Biochemist: The target is a DUF306 domain-containing protein from Cellvibrio.

Target sequence: MINKIALVVLLGGSSFAYADMSQQELAVGKWTIAPEWQQRFSPECRSMTIEFTRDQKIIRTTGELEYSSQAEFTKVGDKIRIDEKLIDSNSKLSCGYKSAEAVISHLNQNAYFSVSQDRLYYYRSDKEKSLVVFSRTK

Starting minibinder sequence: FEGMDELTLFISDEQAEKLKEAFLANGYPDLIRQRGENEFSFYYDPSNDSEEVERIMLNRLDEIRREAQ

Here is the predicted structure of the unmutated complex.
């Protein structure tokens, strides 16, 4: 039945009272590499996607690799730092990564983001220009 | 490399080696770092026009890819 929708409406009412959205809330949804950034990637690496969920999980795909993680977000200046702990993976290899653990290990050293409209800017540190730009897909 | 501008590309070792040749040939320093299995960062002085550096390198990358076809 639609009882869950009624609960969402009540939460929506609360959200209405607080119109400002954090970077974390703005990131919720699905993202893929922006078209103008794809040339920087080998063709097999261009299908990368990132989905941020409302319950602070991240679902990533890159080629055939797919994994999900529990994310912790920390505000650092005008960016959000991401720390991920793996939940599940299909254990495929893609784009030079040997496992989801290898991806997460690499990203925990280099993962920050900011959101502006339908652009997600991904950074290696809080002081550098974006490493990759993503476009929202939904 | 503190104080330097950065161009990062997600490419193979072979492509990175050929791009290094072009990077050096254009007078940029031998400051290339492999940051992951197929992730390479090219560093250059901020006095350079970043759009020009990117164009030079991305054009060369396109050539390399076509030559490998």
């Amino acid at each position: 039945m639609i009882n869950k929708i009624a609960l969402v409406v009540l939460l929506g009412g609360s959200s209405f009272a607080y119109a400002d959205m954090s970077q974390q809330e703005l990131a919720v949804g699905k993202w893929t590499i922006a078209p103008e950034w794809q040339q920087r990637f080998s063709p097999e690496c261009r299908s990368m996607t990132i989905e941020f969920t409302r319950d602070q999980k991240i679902i990533r795909t890159t080629g055939e690799l797919e994994y999900s993680s529990q994310a912790e977000f920390t505000k650092v200046g005008d960016k959000i730092r991401i720390d991920e702990k793996l939940i599940d993976s299909n254990s495929k290899l893609s784009c030079g990564y040997k496992s989801a653990e290898a991806v997460i290990s690499h990203l925990n050293q280099n993962a920050y983001f900011s959101v502006s409209q339908d652009r997600l800017y991904y950074y290696r540190s809080d002081k550098e220009k974006s490493l990759v730009v993503f476009s929202r897909t939904k | 490399f503190e104080g330097m501008d950065e161009l990062t590309l997600f490419i193979s070792d072979e492509q990175a080696e050929k791009l290094k040749e072009a990077f050096l040939a254009n007078g940029y320093p031998d400051l290339i770092r492999q940051r992951g299995e197929n992730e390479f960062s090219f560093y250059y002085d901020p006095s350079n026009d970043s759009e020009e550096v990117e164009r030079i390198m991305l054009n060369r990358l396109d050539e390399i890819r076509r030559e490998a076809q």

Structural biologist: Every structure and binding outcome discussed here is computed rather than measured.

Biochemist: What does Q15E do in the binder's first helix?

Structural biologist: It comes out far ahead in the prediction and becomes the parent sequence. Gln15 only grazes the target's Ser42, whereas Glu15 hydrogen-bonds to it, plausibly because a carboxylate is a strong acceptor. The binder's Ser12 and Glu37 also gain backbone hydrogen bonds to the target's Ser42 and Tyr97, respectively.

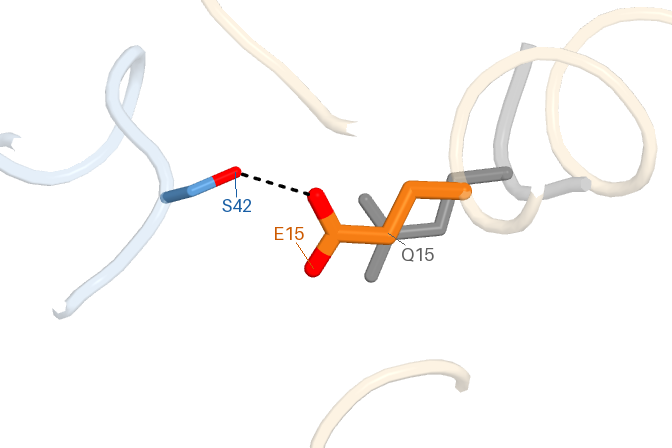
Q15E beside Ser42, with the old side chain gray, the new one orange and target residues blue. Only one of the repeated predictions is pictured each time, with dashes for its possible hydrogen bonds; only those that persist from model to model count as bonds in the text.

Biochemist: And R65W, in the second helix?

Structural biologist: It is predicted to be very harmful. Arg65 hydrogen-bonds to the backbone of the target's Gln39 and Phe41, despite lying near the like-charged Arg46. Tryptophan trades those bonds for broad packing on that patch. The binder's Ser12, Glu37 and Leu58 also lose backbone hydrogen bonds, so the ring may unsettle the wider interface.

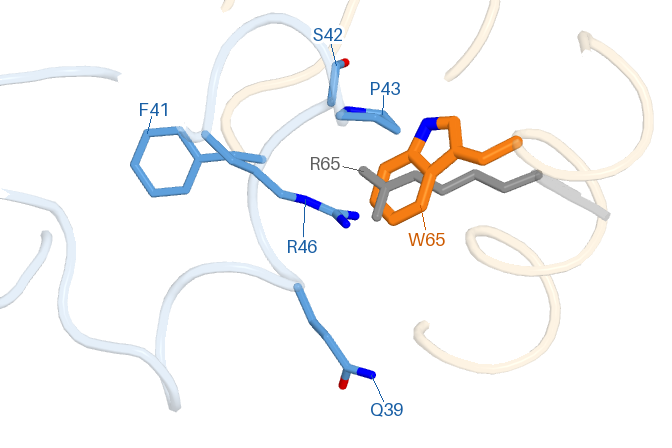
R65W with the target's Gln39, Phe41, Ser42, Pro43 and Arg46.

Biochemist: How about E6H, in the first strand?

Structural biologist: That mutant comes out behind in the prediction. Glu6 forms a salt bridge with the target's Arg124. His6 instead makes a backbone hydrogen bond to the target's Lys129, which also pairs with the binder's Asp5, but this apparently fails to compensate.

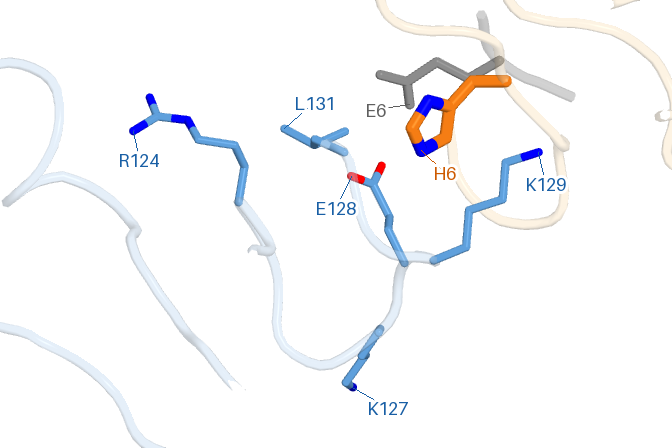
E6H near the target's Arg124, Glu128 and Lys129.

Biochemist: What about G36I in the second strand, with L58Y in the second helix?

Structural biologist: The pair falls far behind in the prediction. Ile36 packs against the target's Tyr97 and His106, which glycine only skims. Tyr58 reaches the target's Arg40 but loses leucine's backbone hydrogen bond to Gln39. The binder's Glu37 and Asp62 lose hydrogen bonds too. Added bulk may displace them, though neither mutation can be singled out.

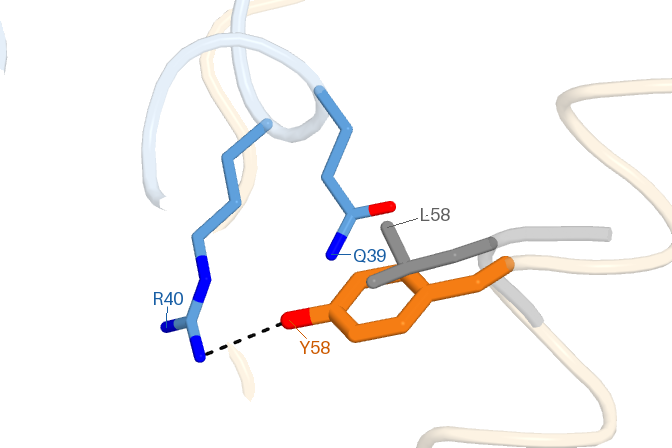
L58Y beside the target's Gln39 and Arg40.

Biochemist: Suppose L58E is paired with S50R, in the same helix?

Structural biologist: Together they are predicted to be strongly harmful. Glu58 keeps leucine's contacts with the target's Gln39. Ser50 has no consistent partner, while Arg50 brings positive charge near the target's Arg40 and Lys129. Repulsion is plausible, but so is a cost from replacing leucine.

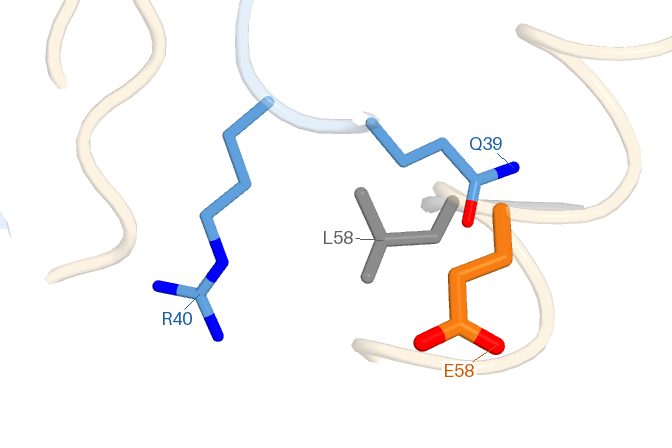
L58E near the target's Gln39 and Arg40.

Biochemist: How do F10L and R65E fare together?

Structural biologist: They come out far behind, with no reliable binding arrangement predicted. In the parent sequence, first-strand Phe10 makes backbone-to-backbone hydrogen bonds with the target's Arg40 and Ser42 and nestles against Phe41, Leu131 and Val132. Leucine may fill that space poorly, and glutamate cannot donate Arg65's hydrogen bonds. Either could matter.

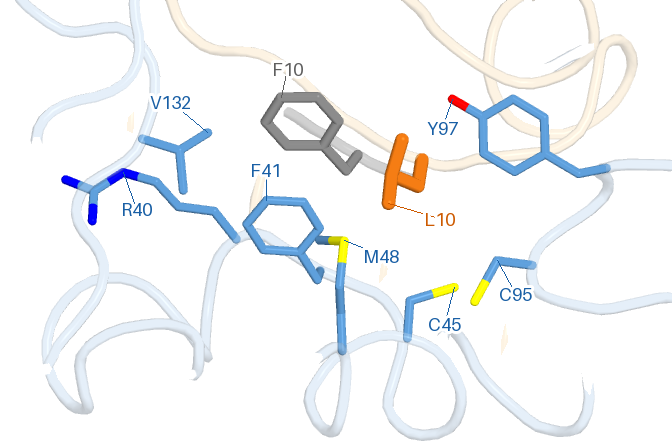
F10L among target residues including Arg40, Phe41 and Val132.

Biochemist: What happens with R35Y, in the second strand, plus R65W?

Structural biologist: This mutant comes out far ahead in the prediction and is the new parent sequence. Tyr35 still packs against the target's Arg124, removes arginine's like-charge pairing with it, and adds a backbone hydrogen bond to His106. Trp65 again spreads from the target's Gln39 to Arg46, and the binder's Ser12 again loses its bond. Since R65W alone is predicted to be harmful, Tyr35 seems to make the difference, but without R35Y alone we cannot tell whether tryptophan now helps.

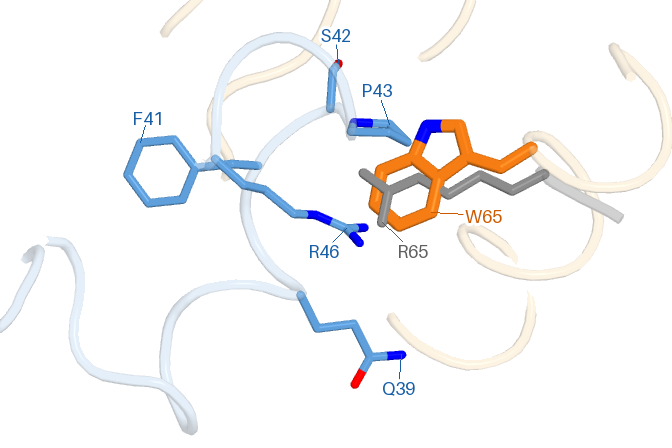
R65W against the target's Gln39, Phe41, Ser42, Pro43 and Arg46.

Biochemist: And E39D, in the third strand, with L58P?

Structural biologist: The prediction puts them far behind. Asp39 retains glutamate's hydrogen bond to the target's His106 and salt bridge to Arg124. Pro58 nearly loses touch with the target's Gln39, and the binder's Glu54 loses its salt bridge to Arg40. Proline could distort the helix, although the mutations' effects are not separated.

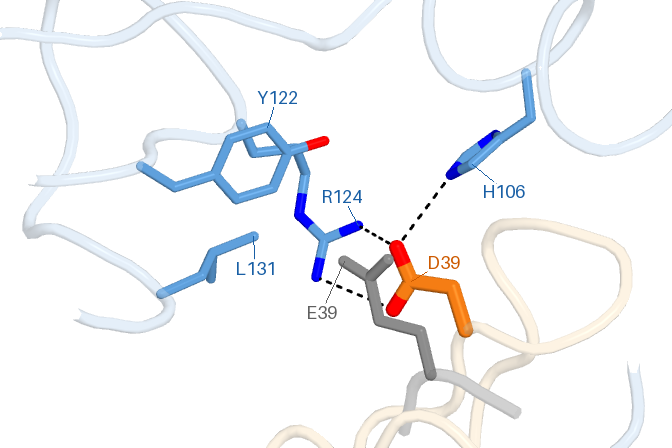
E39D near the target's His106 and Arg124.

Biochemist: What does E54I do, in the second helix?

Structural biologist: It is predicted to be harmless but no improvement, so the parent sequence stays. Isoleucine gives up the salt bridge and only brushes the target's Arg40, suggesting that this charge pair contributes little.

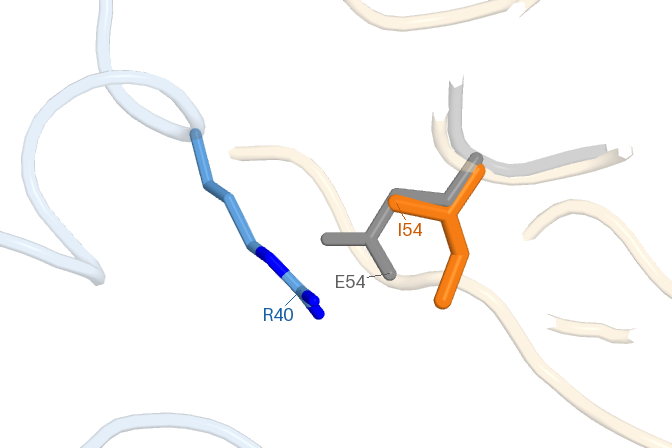
E54I beside the target's Arg40.

Biochemist: How about G36N with L58H?

Structural biologist: That combination is predicted to be very harmful. Asn36, like glycine, scarcely meets the target, while His58 keeps leucine's contacts and adds a hydrogen bond to the target's Gln39. However, the binder's Tyr35 loses its bond to His106, and Glu37 stops packing on Tyr97. Both flank position 36, hinting that glycine's flexibility matters, though histidine could share the blame.

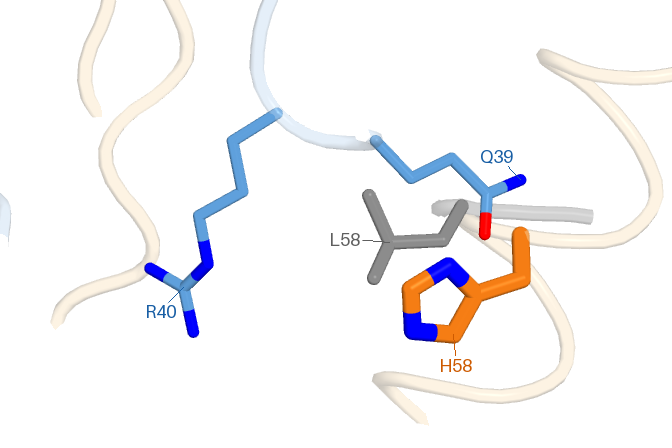
L58H with the target's Gln39 and Arg40.

Biochemist: And I11K, in the loop after the first strand?

Structural biologist: It lands far behind, and the prediction finds no dependable placement for the binder. Ile11 makes only glancing contact with the target's Arg40 and Ser42, so lost contacts hardly explain this. Lysine might repel Arg40 or disturb the binder's fold.

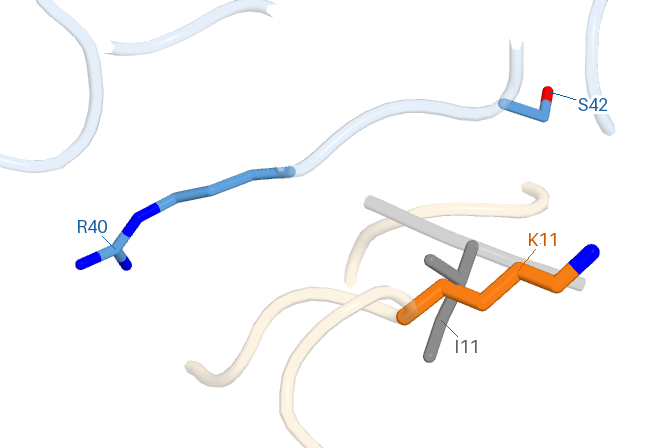
I11K near the target's Arg40 and Ser42.

Biochemist: What comes of Y35W with E54A?

Structural biologist: They come out about level in the prediction and are not kept. Trp35 preserves tyrosine's backbone bond to the target's His106 and packing on Arg124, so either ring appears to serve. Ala54 drops the Arg40 salt bridge, which again looks dispensable.

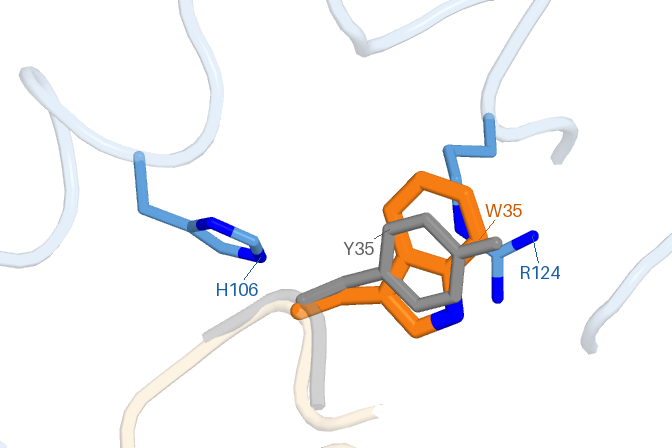
Y35W beside the target's His106 and Arg124.

Biochemist: What about N38F, in the loop before the third strand?

Structural biologist: It is predicted to be harmful. Asn38 rests against the target's Cys95, and phenylalanine extends that packing to Ser42, Cys45 and Tyr97. The added contacts do not explain the setback; perhaps asparagine better suits the loop's shape.

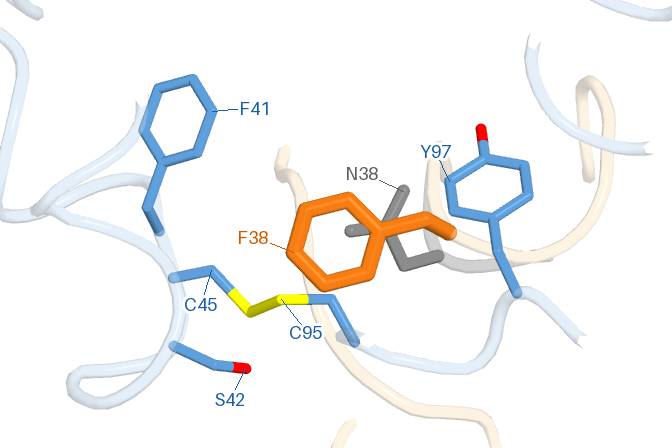
N38F among the target's Ser42, Cys45, Cys95 and Tyr97.

Biochemist: And F10A together with E54N?

Structural biologist: The mutant comes out far behind, without a trustworthy predicted complex. Alanine removes the ring lying against the target's Phe41 and Val132, and Asn54 cannot form the Arg40 salt bridge. Other replacements at 54 are tolerated, so suspicion falls on F10A.

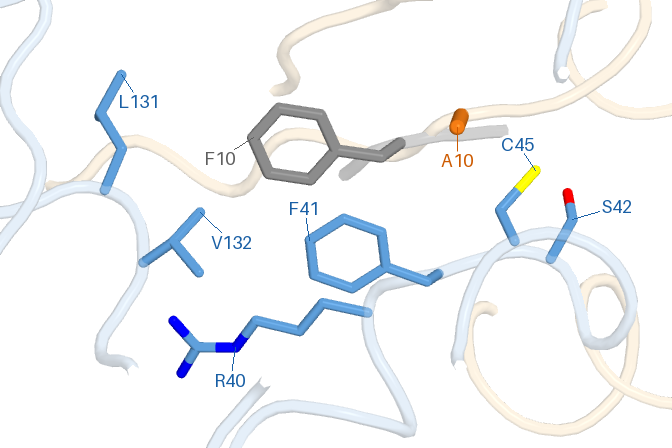
F10A, laid onto the earlier design's pose, near the target's Phe41, Leu131 and Val132.

Biochemist: How does L61I do, in the second helix?

Structural biologist: It is predicted to be neutral and is not carried forward. Both side chains merely graze the target's Gln39, so the swap changes little.

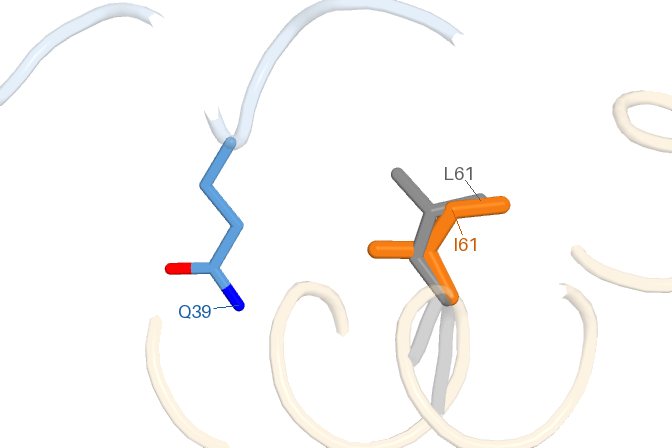
L61I near the target's Gln39.

Biochemist: What about I11V with E15A?

Structural biologist: The two come out behind in the prediction. Val11 stays as peripheral as isoleucine, but Ala15 loses the hydrogen bond to the target's Ser42, and the binder's Trp65 slips off Phe41, Ser42 and Arg46. That fits a role for Glu15, without excluding an effect of valine.

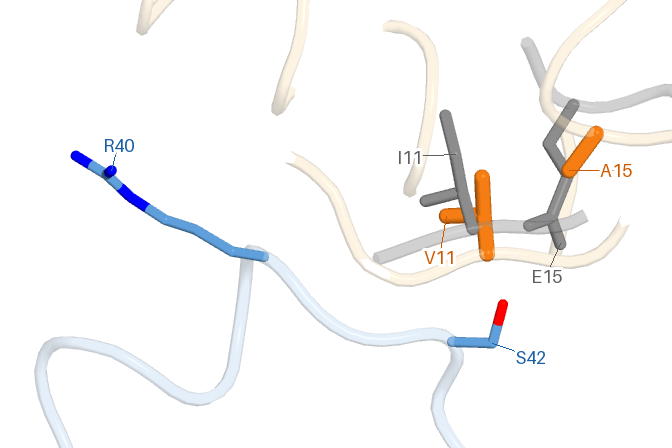
I11V and E15A with the target's Arg40 and Ser42.

Biochemist: And G36I with S41E, in the third strand?

Structural biologist: They are predicted to be severely harmful, leaving the binder's position uncertain. The binder's Ser41 hydrogen-bonds to the target's Arg124. Glutamate could in principle pair with that arginine, but it would join the binder's acidic Glu6 and Glu39 there. Crowding from Ile36 is another possibility.

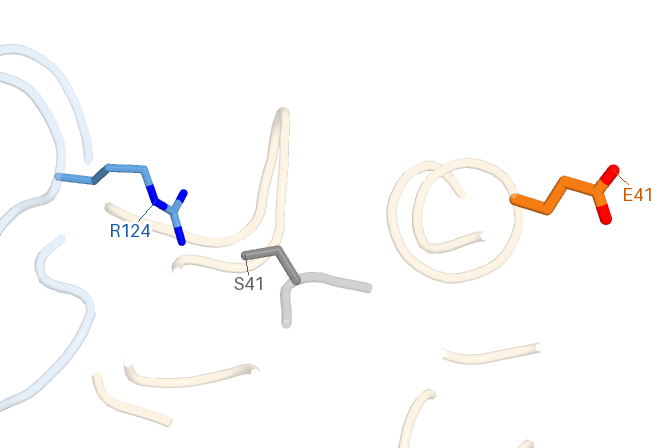
S41E, laid onto the earlier design's pose, beside the target's Arg124.

Biochemist: What does F10A do alone?

Structural biologist: It falls far behind, again with no convincing predicted arrangement, so losing this ring is sufficient. Alanine could still make the backbone bonds to the target's Arg40 and Ser42, which suggests that packing against Phe41 and Val132 holds the strand in place.

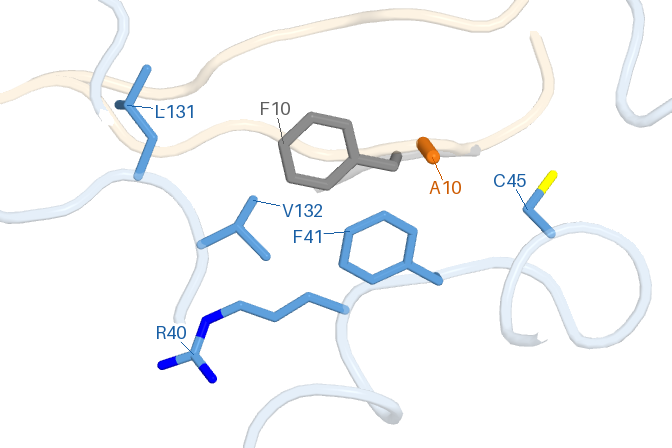
F10A near the target's Arg40, Phe41 and Val132.

Biochemist: Which design is best overall?

Structural biologist: The one carrying Q15E, R35Y and R65W. It comes out far ahead of the start, with a confidently predicted interface.

Final sequence: FEGMDELTLFISDEEAEKLKEAFLANGYPDLIRQYGENEFSFYYDPSNDSEEVERIMLNRLDEIWREAQ

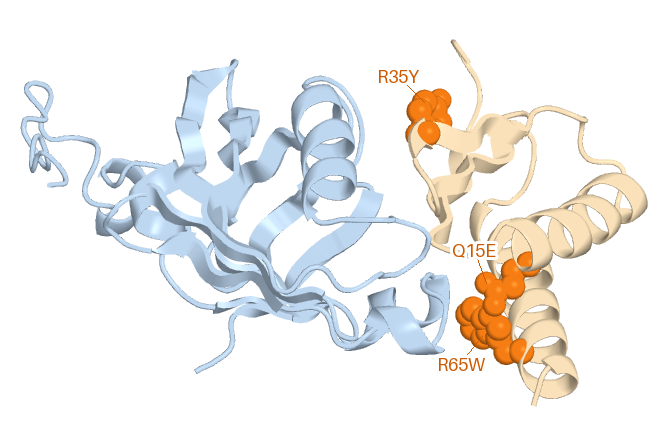
The final complex, with the target pale blue, the binder pale orange and side chains that differ from the start as orange spheres.

Biochemist: What does this target want from a binder?

Structural biologist: The predictions favor phenylalanine at binder position 10, packed against the target's Phe41 and Val132 while its backbone pairs with Arg40 and Ser42. They favor glutamate at 15 for the target's Ser42, and glutamate at 6 and an aromatic ring at 35 for Arg124, which the binder's Glu39 and Ser41 also engage. Trp65 covers the target's patch from Gln39 to Arg46, but is favored only alongside the ring at 35.

Binder positions 54 and 61 tolerate the swaps seen with little predicted change. The predictions argue against shrinking Phe10, placing lysine at 11 or phenylalanine at 38, and probably against adding positive charge near the target's Arg40. Gly36 and Leu58 are safest retained, though they only ever change alongside other mutations.